Changing a nanobody's contacts with a YkuS family protein from Sporosarcina

The target is a YkuS family protein from Sporosarcina, and the sequence used here may be only one domain of it.

Target sequence: MKRIAIEQPYEDVATALQARGYETKMFNSDEDVKGYDIGVVRAINEGNTQEFDFPVVSMRGMTIEEAVDAVEHKANLMQ

The binder is a nanobody, a single antibody domain that reaches its target mainly through three loops, CDR1, CDR2 and CDR3.

Starting nanobody sequence: QVQLQESGGGLVQPGGSLRLSCAASGSIDSEYSTGWYRQAPGKQREPVAISFSSGGEIYAEPVKGRFTISRDNAQNKVYLQMNSLKPEDTAVYYCWLFQRSTGSSSWGQGTQVTVSS

In silico complex, binder last:
């Protein structure tokens, strides 16, 4: 089961991913986030300078459904 | 602050149907995602169905094809139509509302659904 880190305030994306069977954890931009397989962030290189040890999906320019699909696609490639 | 109140729970036989309603005290227009969670005894609360502010819907796999979420923004109501109910659907069902602009979520008090012969 893949573990997904989701940047605030995208709790709705987290809920959708939980419904799809993923373990999710919300984080704030100022938190150090480790031990996850995939991240969902507001925007890559915008307001958040943290480097991630895992691939991320940016919410910029995406609907929630598109972001959930993108996470699932990345998760399937890791199998 | 938006307040939520669920109704429509009850006792139903396996294979039966129920329609849950959730009344919101304020607008639930395009700024809100809405959804239903459930919590069975001894288990963690889990999402069941989500209707996004952008118009999409997602269902948990155990309920897909049997449950339908809908919303009536004019009346500030969210519904969950539950068909082909099974004993494993027995839980307290919670309405959930999320406004991304504020990061605020609201929960109802829950309504009991019991599926038993």
């Amino acid at each position: 089961m893949k573990r997904i880190a989701i940047e605030q305030p995208y709790e709705d994306v987290a809920t959708a991913l939980q419904a799809r069977g993923y373990e999710t954890k919300m984080f704030n931009s100022d938190e150090d986030v480790k031990g996850y397989d995939i991240g969902v962030v507001r925007a890559i290189n915008e307001g958040n300078t943290q480097e991630f040890d895992f691939p991320v999906v940016s919410m910029r320019g995406m609907t929630i459904e598109e972001a959930v699909d993108a996470v699932e696609h990345k998760a399937n490639l890791m199998q | 602050q938006v307040q939520l109140q669920e109704s429509g729970g009850g006792l139903v036989q396996p294979g039966g149907s129920l329609r849950l309603s959730c009344a919101a005290s304020g607008s639930i227009d395009s700024e809100y995602s809405t959804g239903w969670y459930r919590q069975a005894p001894g288990k963690q609360r889990e999402p069941v169905a989500i209707s996004f502010s952008s118009g999409g819907e997602i269902y948990a796999e155990p309920v897909k094809g049997r449950f339908t979420i809908s919303r009536d923004n004019a009346q500030n109501k969210v519904y969950l139509q539950m068909n082909s109910l099974k004993p494993e659907d027995t839980a307290v069902y919670y309405c959930w509302l999320f406004q991304r602009s504020t990061g605020s979520s609201s929960w109802g008090q829950g309504t009991q659904v019991t599926v038993s012969s």

Residues are numbered sequentially along each chain, not by an antibody scheme. Every structure and every binding effect described here was predicted in silico; nothing was measured.

The site on the target centers on the helix that carries E11, D12, T15, A16, A19 and R20. Beside it lie the loop residues Q8, P9, Y10 and T63, and a second helical stretch with I64, E65 and V68. It is a mixed surface: acidic at E11, D12 and E65, basic at R20, and apolar around A16, I64 and V68. In the starting model, the nanobody's CDR2 lay over the apolar part through I50, F52 and I58. W96, F98 and R100 of CDR3 covered the end near P9 and D12, with R100 in a salt bridge to D12. S33 of CDR1 hydrogen-bonded to D12, and the framework residues Y37, P47 and A60 touched the helix at T15, Q18 and A19.

The first change was E57T, in CDR2. The binder's E57 sat at the edge of the interface, making only marginal contact with the target's E65. For this binder, E57T was predicted to be binding-neutral, so the starting design remained the reference. T57 made the same marginal contact. A few contacts elsewhere disappeared, including the hydrogen bond from S33 to D12, but with so little at stake at position 57 itself, a flat result is unsurprising.

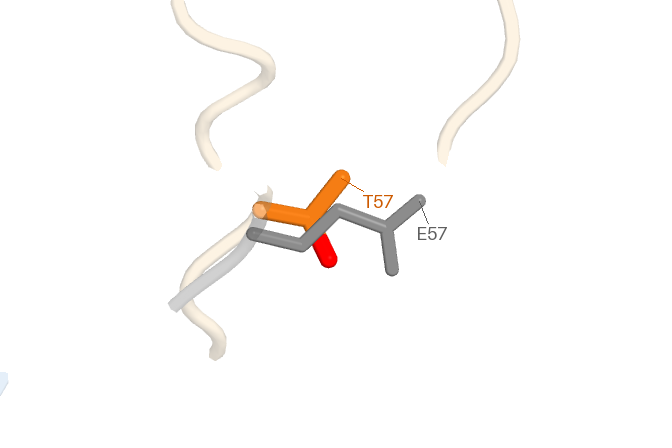
E57T in close-up, with the old side chain in gray and the new one in orange; no target residue, which would be blue, is close enough to be drawn. Throughout, dashed lines are the polar contacts of just the one model drawn; the text counts only contacts that most of the models share.

Next came Y59M, also in CDR2. The reference's Y59 only grazed A19 of the target. The variant was predicted to be neither a stronger nor a weaker binder than the reference, which was kept. M59 grazed A19 in the same way, so exchanging an aromatic ring for a flexible apolar chain altered little that the target could feel.

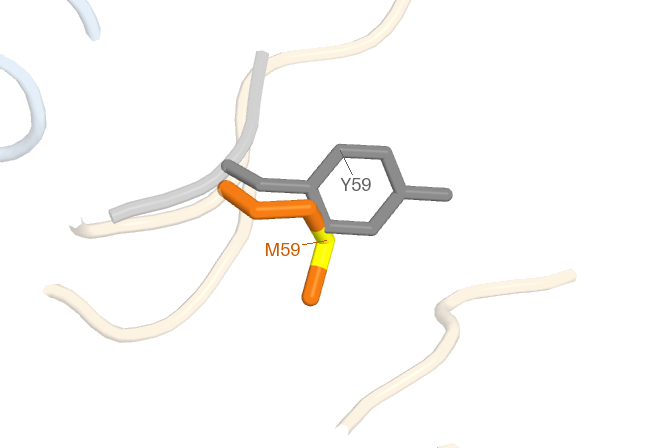
Y59M in close-up; no target residue is close enough to be drawn.

Two changes were then made together: G56S in CDR2 and G103N in CDR3. Neither glycine had a side chain to offer, and each made only slight contact, G56 with the target's E65 and G103 with P9. As a result of the pair, predicted affinity toward the target was gained, and the double variant became the reference. S56 now hydrogen-bonded to E65 and N103 lay against P9, while the neighboring S54 also picked up a hydrogen bond to E65. Small polar side chains probably suit this edge better than bare glycine, but the two changes were not separated, so neither can take the credit. The gain also came despite losses, among them the S33 hydrogen bond to D12.

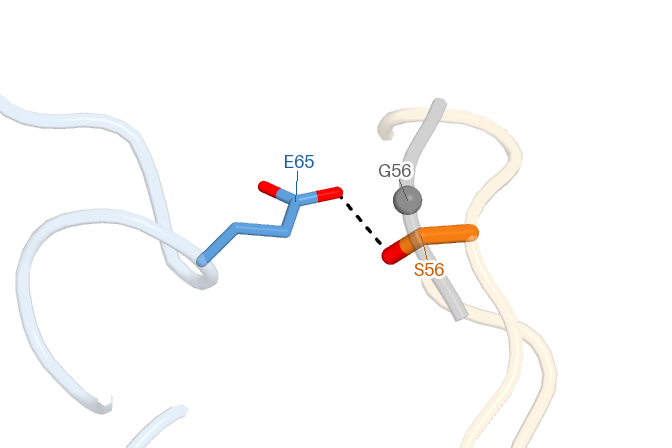
G56S in close-up, with E65 of the target.

S54E followed, again in CDR2. In the reference, S54 hydrogen-bonded to the target's E65. Predicted affinity for the target improved, and S54E was carried forward. E54 reached T63 and I64, and its side chain hydrogen-bonded to the backbone of I64. The hydrogen bonds from S54 and S56 to E65 were both gone. The likely reason is reach: glutamate is long enough to contact a part of the target that serine had not touched, which seems to have outweighed placing another acid near E65.

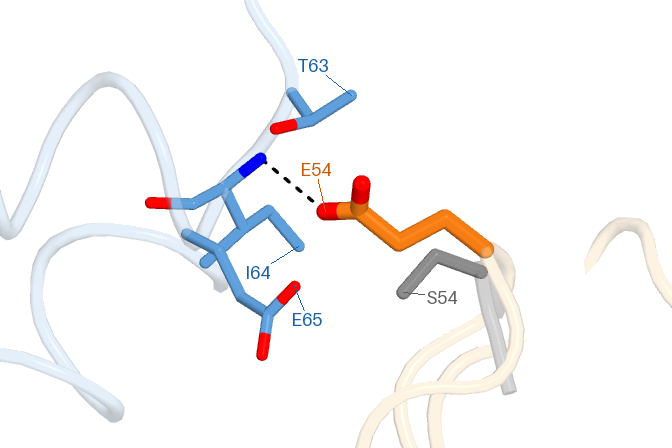
S54E in close-up, with T63, I64 and E65 of the target.

The next variant carried F52M. In the reference, F52 of CDR2 lay against D12, A16 and I64. Computed against the reference, the change came out flat for binding, and the reference stayed as it was. M52 kept A16 and I64 but not D12, and I58 nearby lost its contacts with A19 and R20. Methionine is also large and apolar, which may be why it could stand in for phenylalanine here.

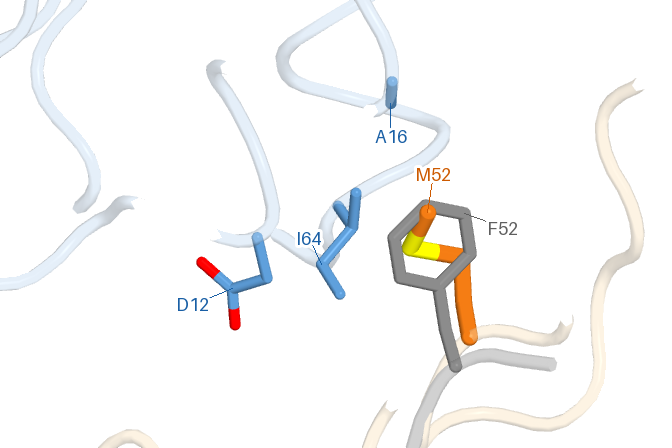
F52M in close-up, with D12, A16 and I64 of the target.

Position 52 was changed again, this time together with CDR3, in the double variant F52I and R100Y. F52 had the contacts just described; R100 touched P9 and Y10 and formed the salt bridge with D12. The pair was predicted to hinder binding, and the reference was retained. I52 kept only I64. Y100 still touched P9 and Y10 and hydrogen-bonded to D12, but it carries no charge, so the salt bridge was lost. That loss may well have contributed, as may the smaller side chain at 52; the double change cannot say which mattered more. S33 regained its hydrogen bond to D12, evidently without making up the difference.

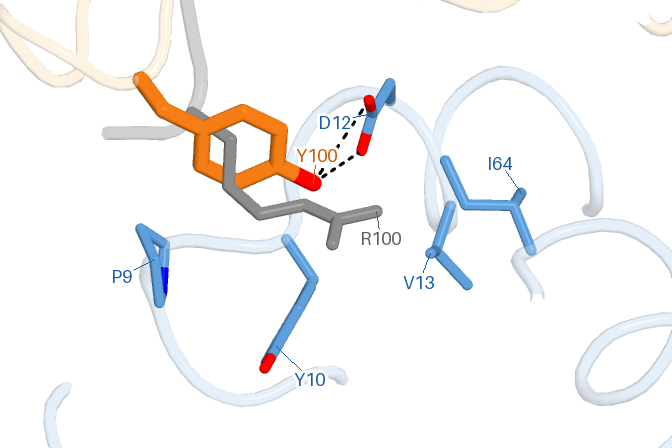
R100Y in close-up, with P9, Y10, D12, V13 and I64 of the target.

A companion variant paired the same F52I with R100L, starting from the same residues and the same contacts. It was predicted to be a weaker binder than the reference, which again stood. L100 kept P9 and Y10 but had nothing polar to offer D12, and I52 once more touched only I64. Both partners tried at position 100 gave up the positive charge facing an aspartate, which fits the poorer result. Since F52I was present both times, though, this remains an inference.

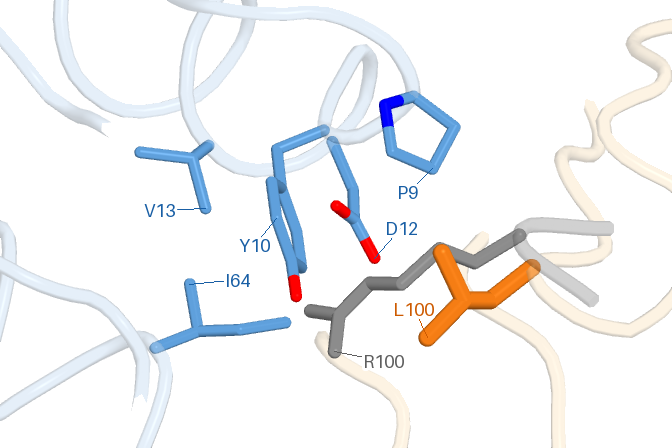
R100L in close-up, with P9, Y10, D12, V13 and I64 of the target.

The next double variant combined E54S with F98Y. E54 was the residue reaching T63 and I64, while F98 of CDR3 lay against the target's E11 and D12. As a result of the two changes, predicted affinity toward the target was lost, and the reference kept both original residues. S54 went back to a hydrogen bond with E65 and gave up T63 and I64. Y98 kept E11 and D12, and its side chain added a hydrogen bond to the backbone of P9. Reversing S54E, which had helped by itself, is a plausible source of the loss, but what the extra hydroxyl at 98 did was not isolated.

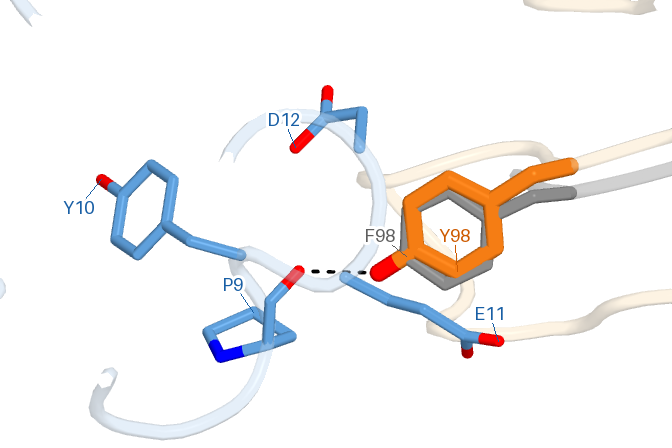
F98Y in close-up, with P9, Y10, E11 and D12 of the target.

Then came F52D, alone. It replaced the aromatic ring over D12, A16 and I64 with a short, negatively charged side chain. Predicted affinity for the target improved, and F52D joined the reference. D52 contacted T63 and I64, and its side chain now hydrogen-bonded to the backbone of I64, a role E54 gave up while keeping its contact with T63. S33 recovered its hydrogen bond to D12, and I50 came into contact with D12 too. A polar group that can bond to the target's backbone appears to serve better here than apolar bulk, even though the ring had covered more of the helix.

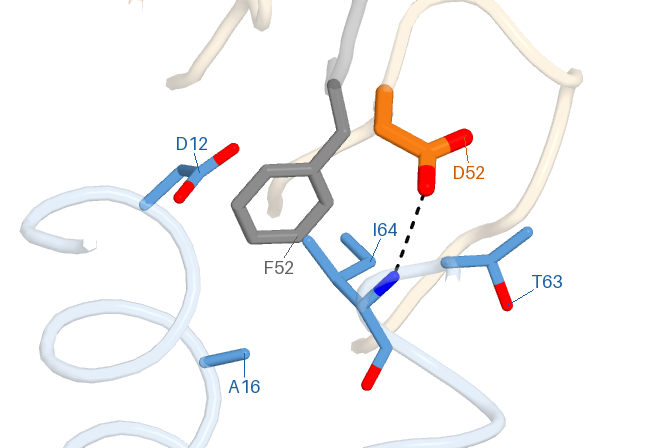
F52D in close-up, with D12, A16, T63 and I64 of the target.

F98R was tested next. In the new reference, F98 lay against P9, E11 and D12. Computed against that reference, the change was negative for binding, and F98 stayed. On paper the chemistry looked attractive, since R98 did form a salt bridge with D12 and touched P9 and Y10. But the whole binder shifted on the target: Y37 moved from T15 to E11, and P47 lost both Q18 and A19. D12 was already paired with R100 in the reference, so a second arginine probably added less than the lost aromatic surface and framework contacts had been worth.

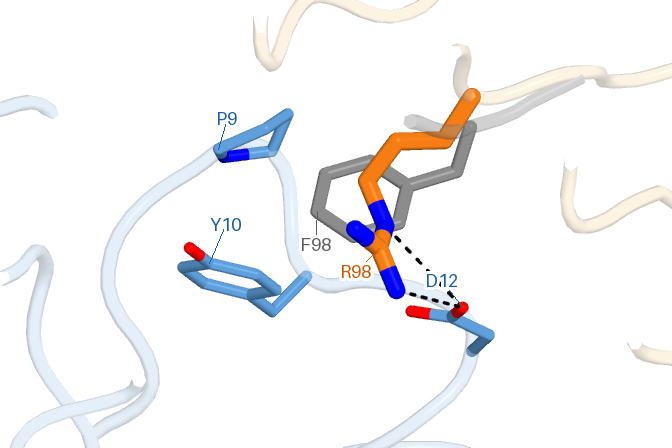
F98R in close-up, with the old binder laid onto the new pose, and P9, Y10 and D12 of the target.

The following variant carried I50K and S56I, both in CDR2. I50 sat against D12, T15, A16 and I64, in the middle of the interface; S56 hydrogen-bonded to T63 and touched I64 and E65. The pair was predicted to hinder binding severely, and the reference was unchanged. The modelling settled on no dependable arrangement, so no new contacts can be described. A charged lysine in place of a central apolar residue is a likely problem, and so is an isoleucine that cannot make the serine's hydrogen bond, but the two were not tested apart.

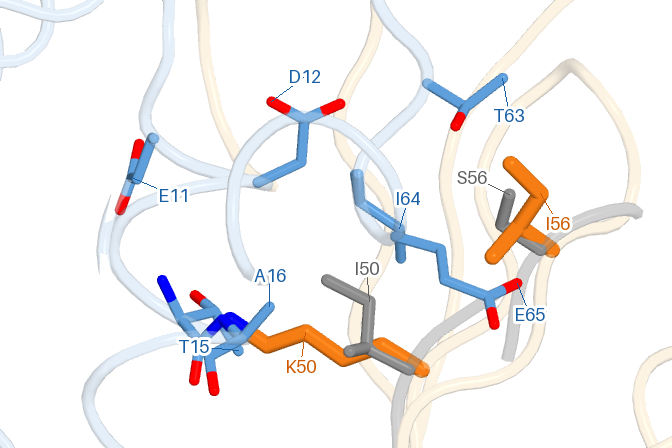
I50K and S56I in close-up, with the variant laid onto the earlier design's pose, and E11, D12, T15, A16, T63, I64 and E65 of the target.

S51L and S56N were also made together. S51 made only a fleeting contact with I64, while S56 had the contacts just given. The double variant was predicted to be a much weaker binder, and the reference held. L51 found no lasting contact with the target, and N56 kept E65 but lost T63 and I64. Nearby, S33, I50 and D52 each lost a contact. Both new side chains are larger than serine, and crowding in this part of CDR2 is a reasonable guess, though the blame cannot be divided.

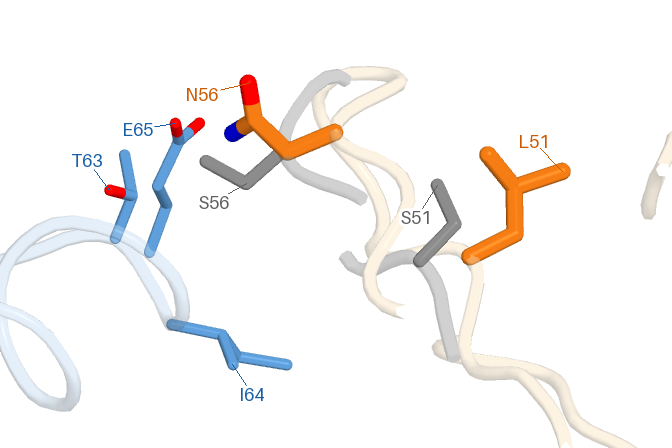
S56N and S51L in close-up, with T63, I64 and E65 of the target.

I50F tested position 50 by itself, against the same four neighbors: D12, T15, A16 and I64. As a result of the change, predicted affinity toward the target was lost, and I50 was kept. F50 touched only T15, and P47 beside it lost its own contact with T15. Phenylalanine is apolar like isoleucine, so polarity is not the issue here; its larger, flat ring probably does not fit the space that isoleucine fills.

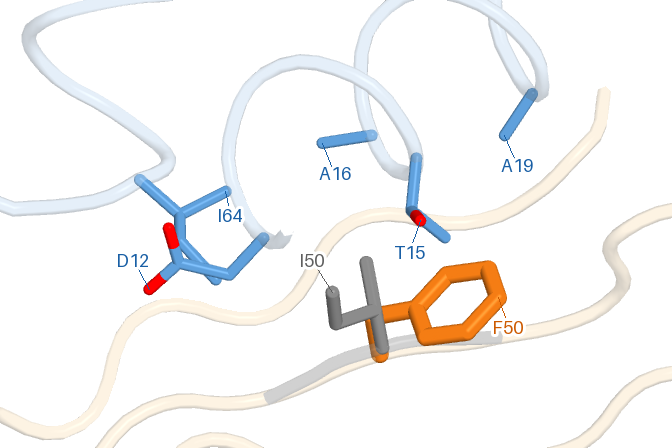
I50F in close-up, with D12, T15, A16, A19 and I64 of the target.

E57T, the change first tried on the starting design, was now made on the current reference. E57 still had only marginal contact with E65. This time predicted affinity for the target improved, and T57 was carried forward. Its own contact stayed marginal. S56 next door exchanged its hydrogen bond to T63 for one to the backbone of E65. The contacts hardly explain the gain. One possibility is charge: the loop had since acquired D52 and E54, so removing one acid near the target's E65 may have counted for more than it did at the start.

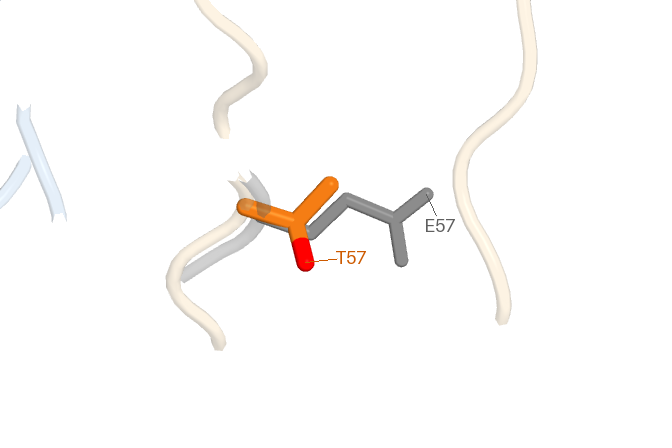
E57T in close-up on the later reference; no target residue is close enough to be drawn.

The next pair was D52L and I58V. D52 contacted T63 and I64 and bonded to the backbone of I64, while I58 touched A16, R20, I64, E65 and V68. Computed against the reference, the pair was negative for binding, and neither change was kept. L52 lay against A16 and I64 without the hydrogen bond, which E54 took over. V58, one carbon shorter, touched only A19 and R20, and S33 lost D12. Losing the polar group at 52 and apolar reach at 58 could both have contributed.

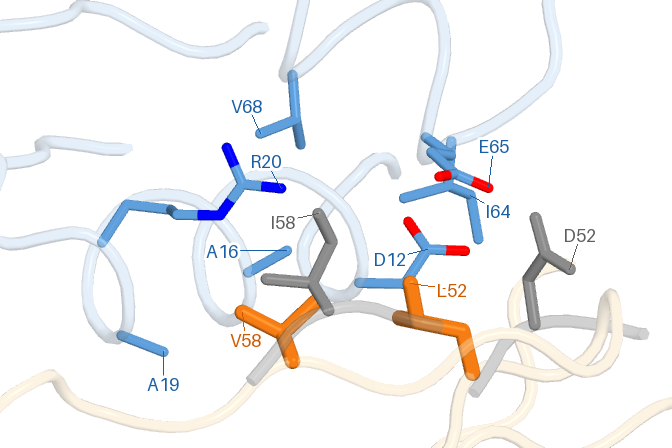
I58V and D52L in close-up, with D12, A16, A19, R20, I64, E65 and V68 of the target.

S56T was a single, seemingly gentle change. S56 lay against T63 and hydrogen-bonded to the backbone of E65. For this binder, S56T was predicted to hinder binding severely, and serine was retained. T56 touched E65 but lost T63 and the hydrogen bond, and S33, E54 and I58 each dropped a contact. Threonine keeps the hydroxyl, so the added bulk is the likelier culprit, though so large an effect from one methyl group is more than the contacts readily account for.

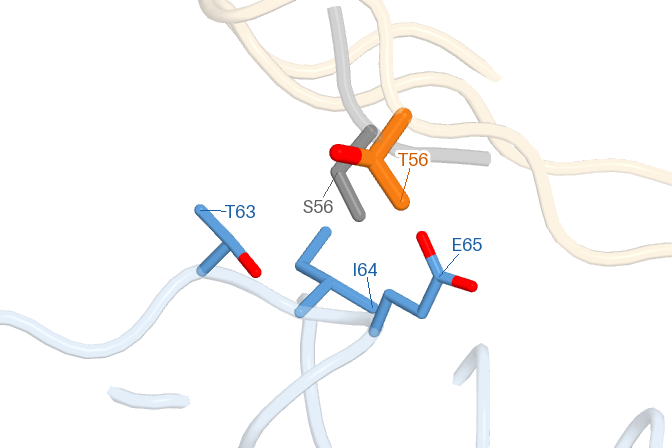
S56T in close-up, with T63, I64 and E65 of the target.

D52F put the original aromatic residue back at position 52, replacing the aspartate that bonded to the backbone of I64. The variant was predicted to be a weaker binder than the reference, so D52 stayed. F52 returned to D12, A16 and I64, and E54 again took up the bond to I64. S33 and I50 both lost their contacts with D12. This mirrors the F52D result in a background that also carried T57, which strengthens the inference that a small acidic side chain suits this spot better than a ring.

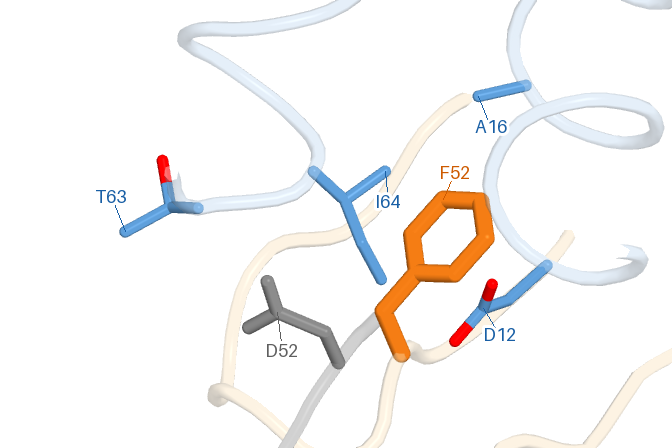
D52F in close-up, with D12, A16, T63 and I64 of the target.

The last variant combined S33H in CDR1 with N103L in CDR3. S33 touched D12 and hydrogen-bonded to it; N103 hydrogen-bonded to Q8 and lay against P9. As a result of the pair, a large loss of predicted affinity toward the target followed, and the reference stood. No trustworthy arrangement emerged, so the new contacts are unknown. Histidine is much bulkier than serine, and leucine cannot replace the hydrogen bond from asparagine; either could be responsible.

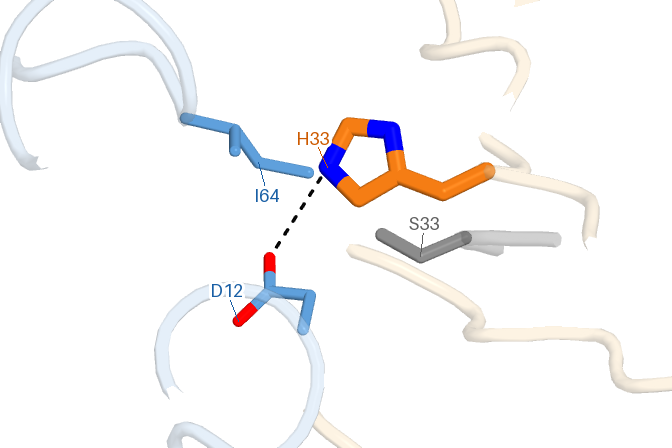
S33H in close-up, with D12 and I64 of the target.

The best design overall was therefore the reference reached with the second E57T. It differs from the start by F52D, S54E, G56S, E57T and G103N, and it was predicted to bind far better than the starting nanobody.

Final nanobody sequence: QVQLQESGGGLVQPGGSLRLSCAASGSIDSEYSTGWYRQAPGKQREPVAISDSEGSTIYAEPVKGRFTISRDNAQNKVYLQMNSLKPEDTAVYYCWLFQRSTNSSSWGQGTQVTVSS

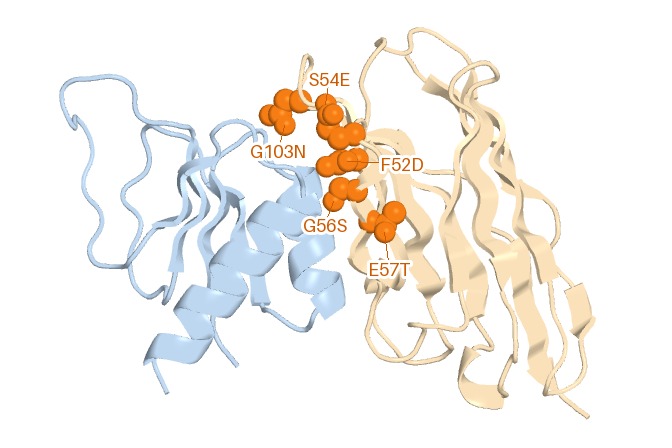
The whole final complex, with the target in pale blue, the binder in pale orange, and the side chains that differ from the start as orange spheres.

Taken together, the predictions favor a binder that meets this target with an apolar center and a polar rim. At the center, position 50 calls for a medium-sized apolar residue: phenylalanine did worse alone, and lysine failed in a pair. I58 spans A16, I64 and V68, and its full length seems worth keeping, though valine was tried only alongside D52L.

Around T63 and I64, the predictions favor short or extended acidic side chains that can bond to the target's backbone: aspartate at 52, supported by single changes in both directions, and glutamate at 54. Position 56 wants a small serine. Threonine alone was badly tolerated, and asparagine and isoleucine fared no better in pairs. At 57, threonine helped only once the loop around it had become more acidic, a reminder that a change can be worth retesting when its surroundings differ.

At the D12 end, an aromatic residue at 98 is favored over arginine, while an arginine at 100 pairs naturally with the aspartate; its replacements did worse, but always with F52I present. S33 and N103 supply hydrogen bonds to D12 and Q8, and changing both at once was costly. W96, Y37 and P47 also make contacts, but they were never varied, so their importance is presumed rather than tested. What the predictions advise against is bulk at 50 or 56, charge at 50, apolar residues in place of D52, and trading F98 for a second positive charge.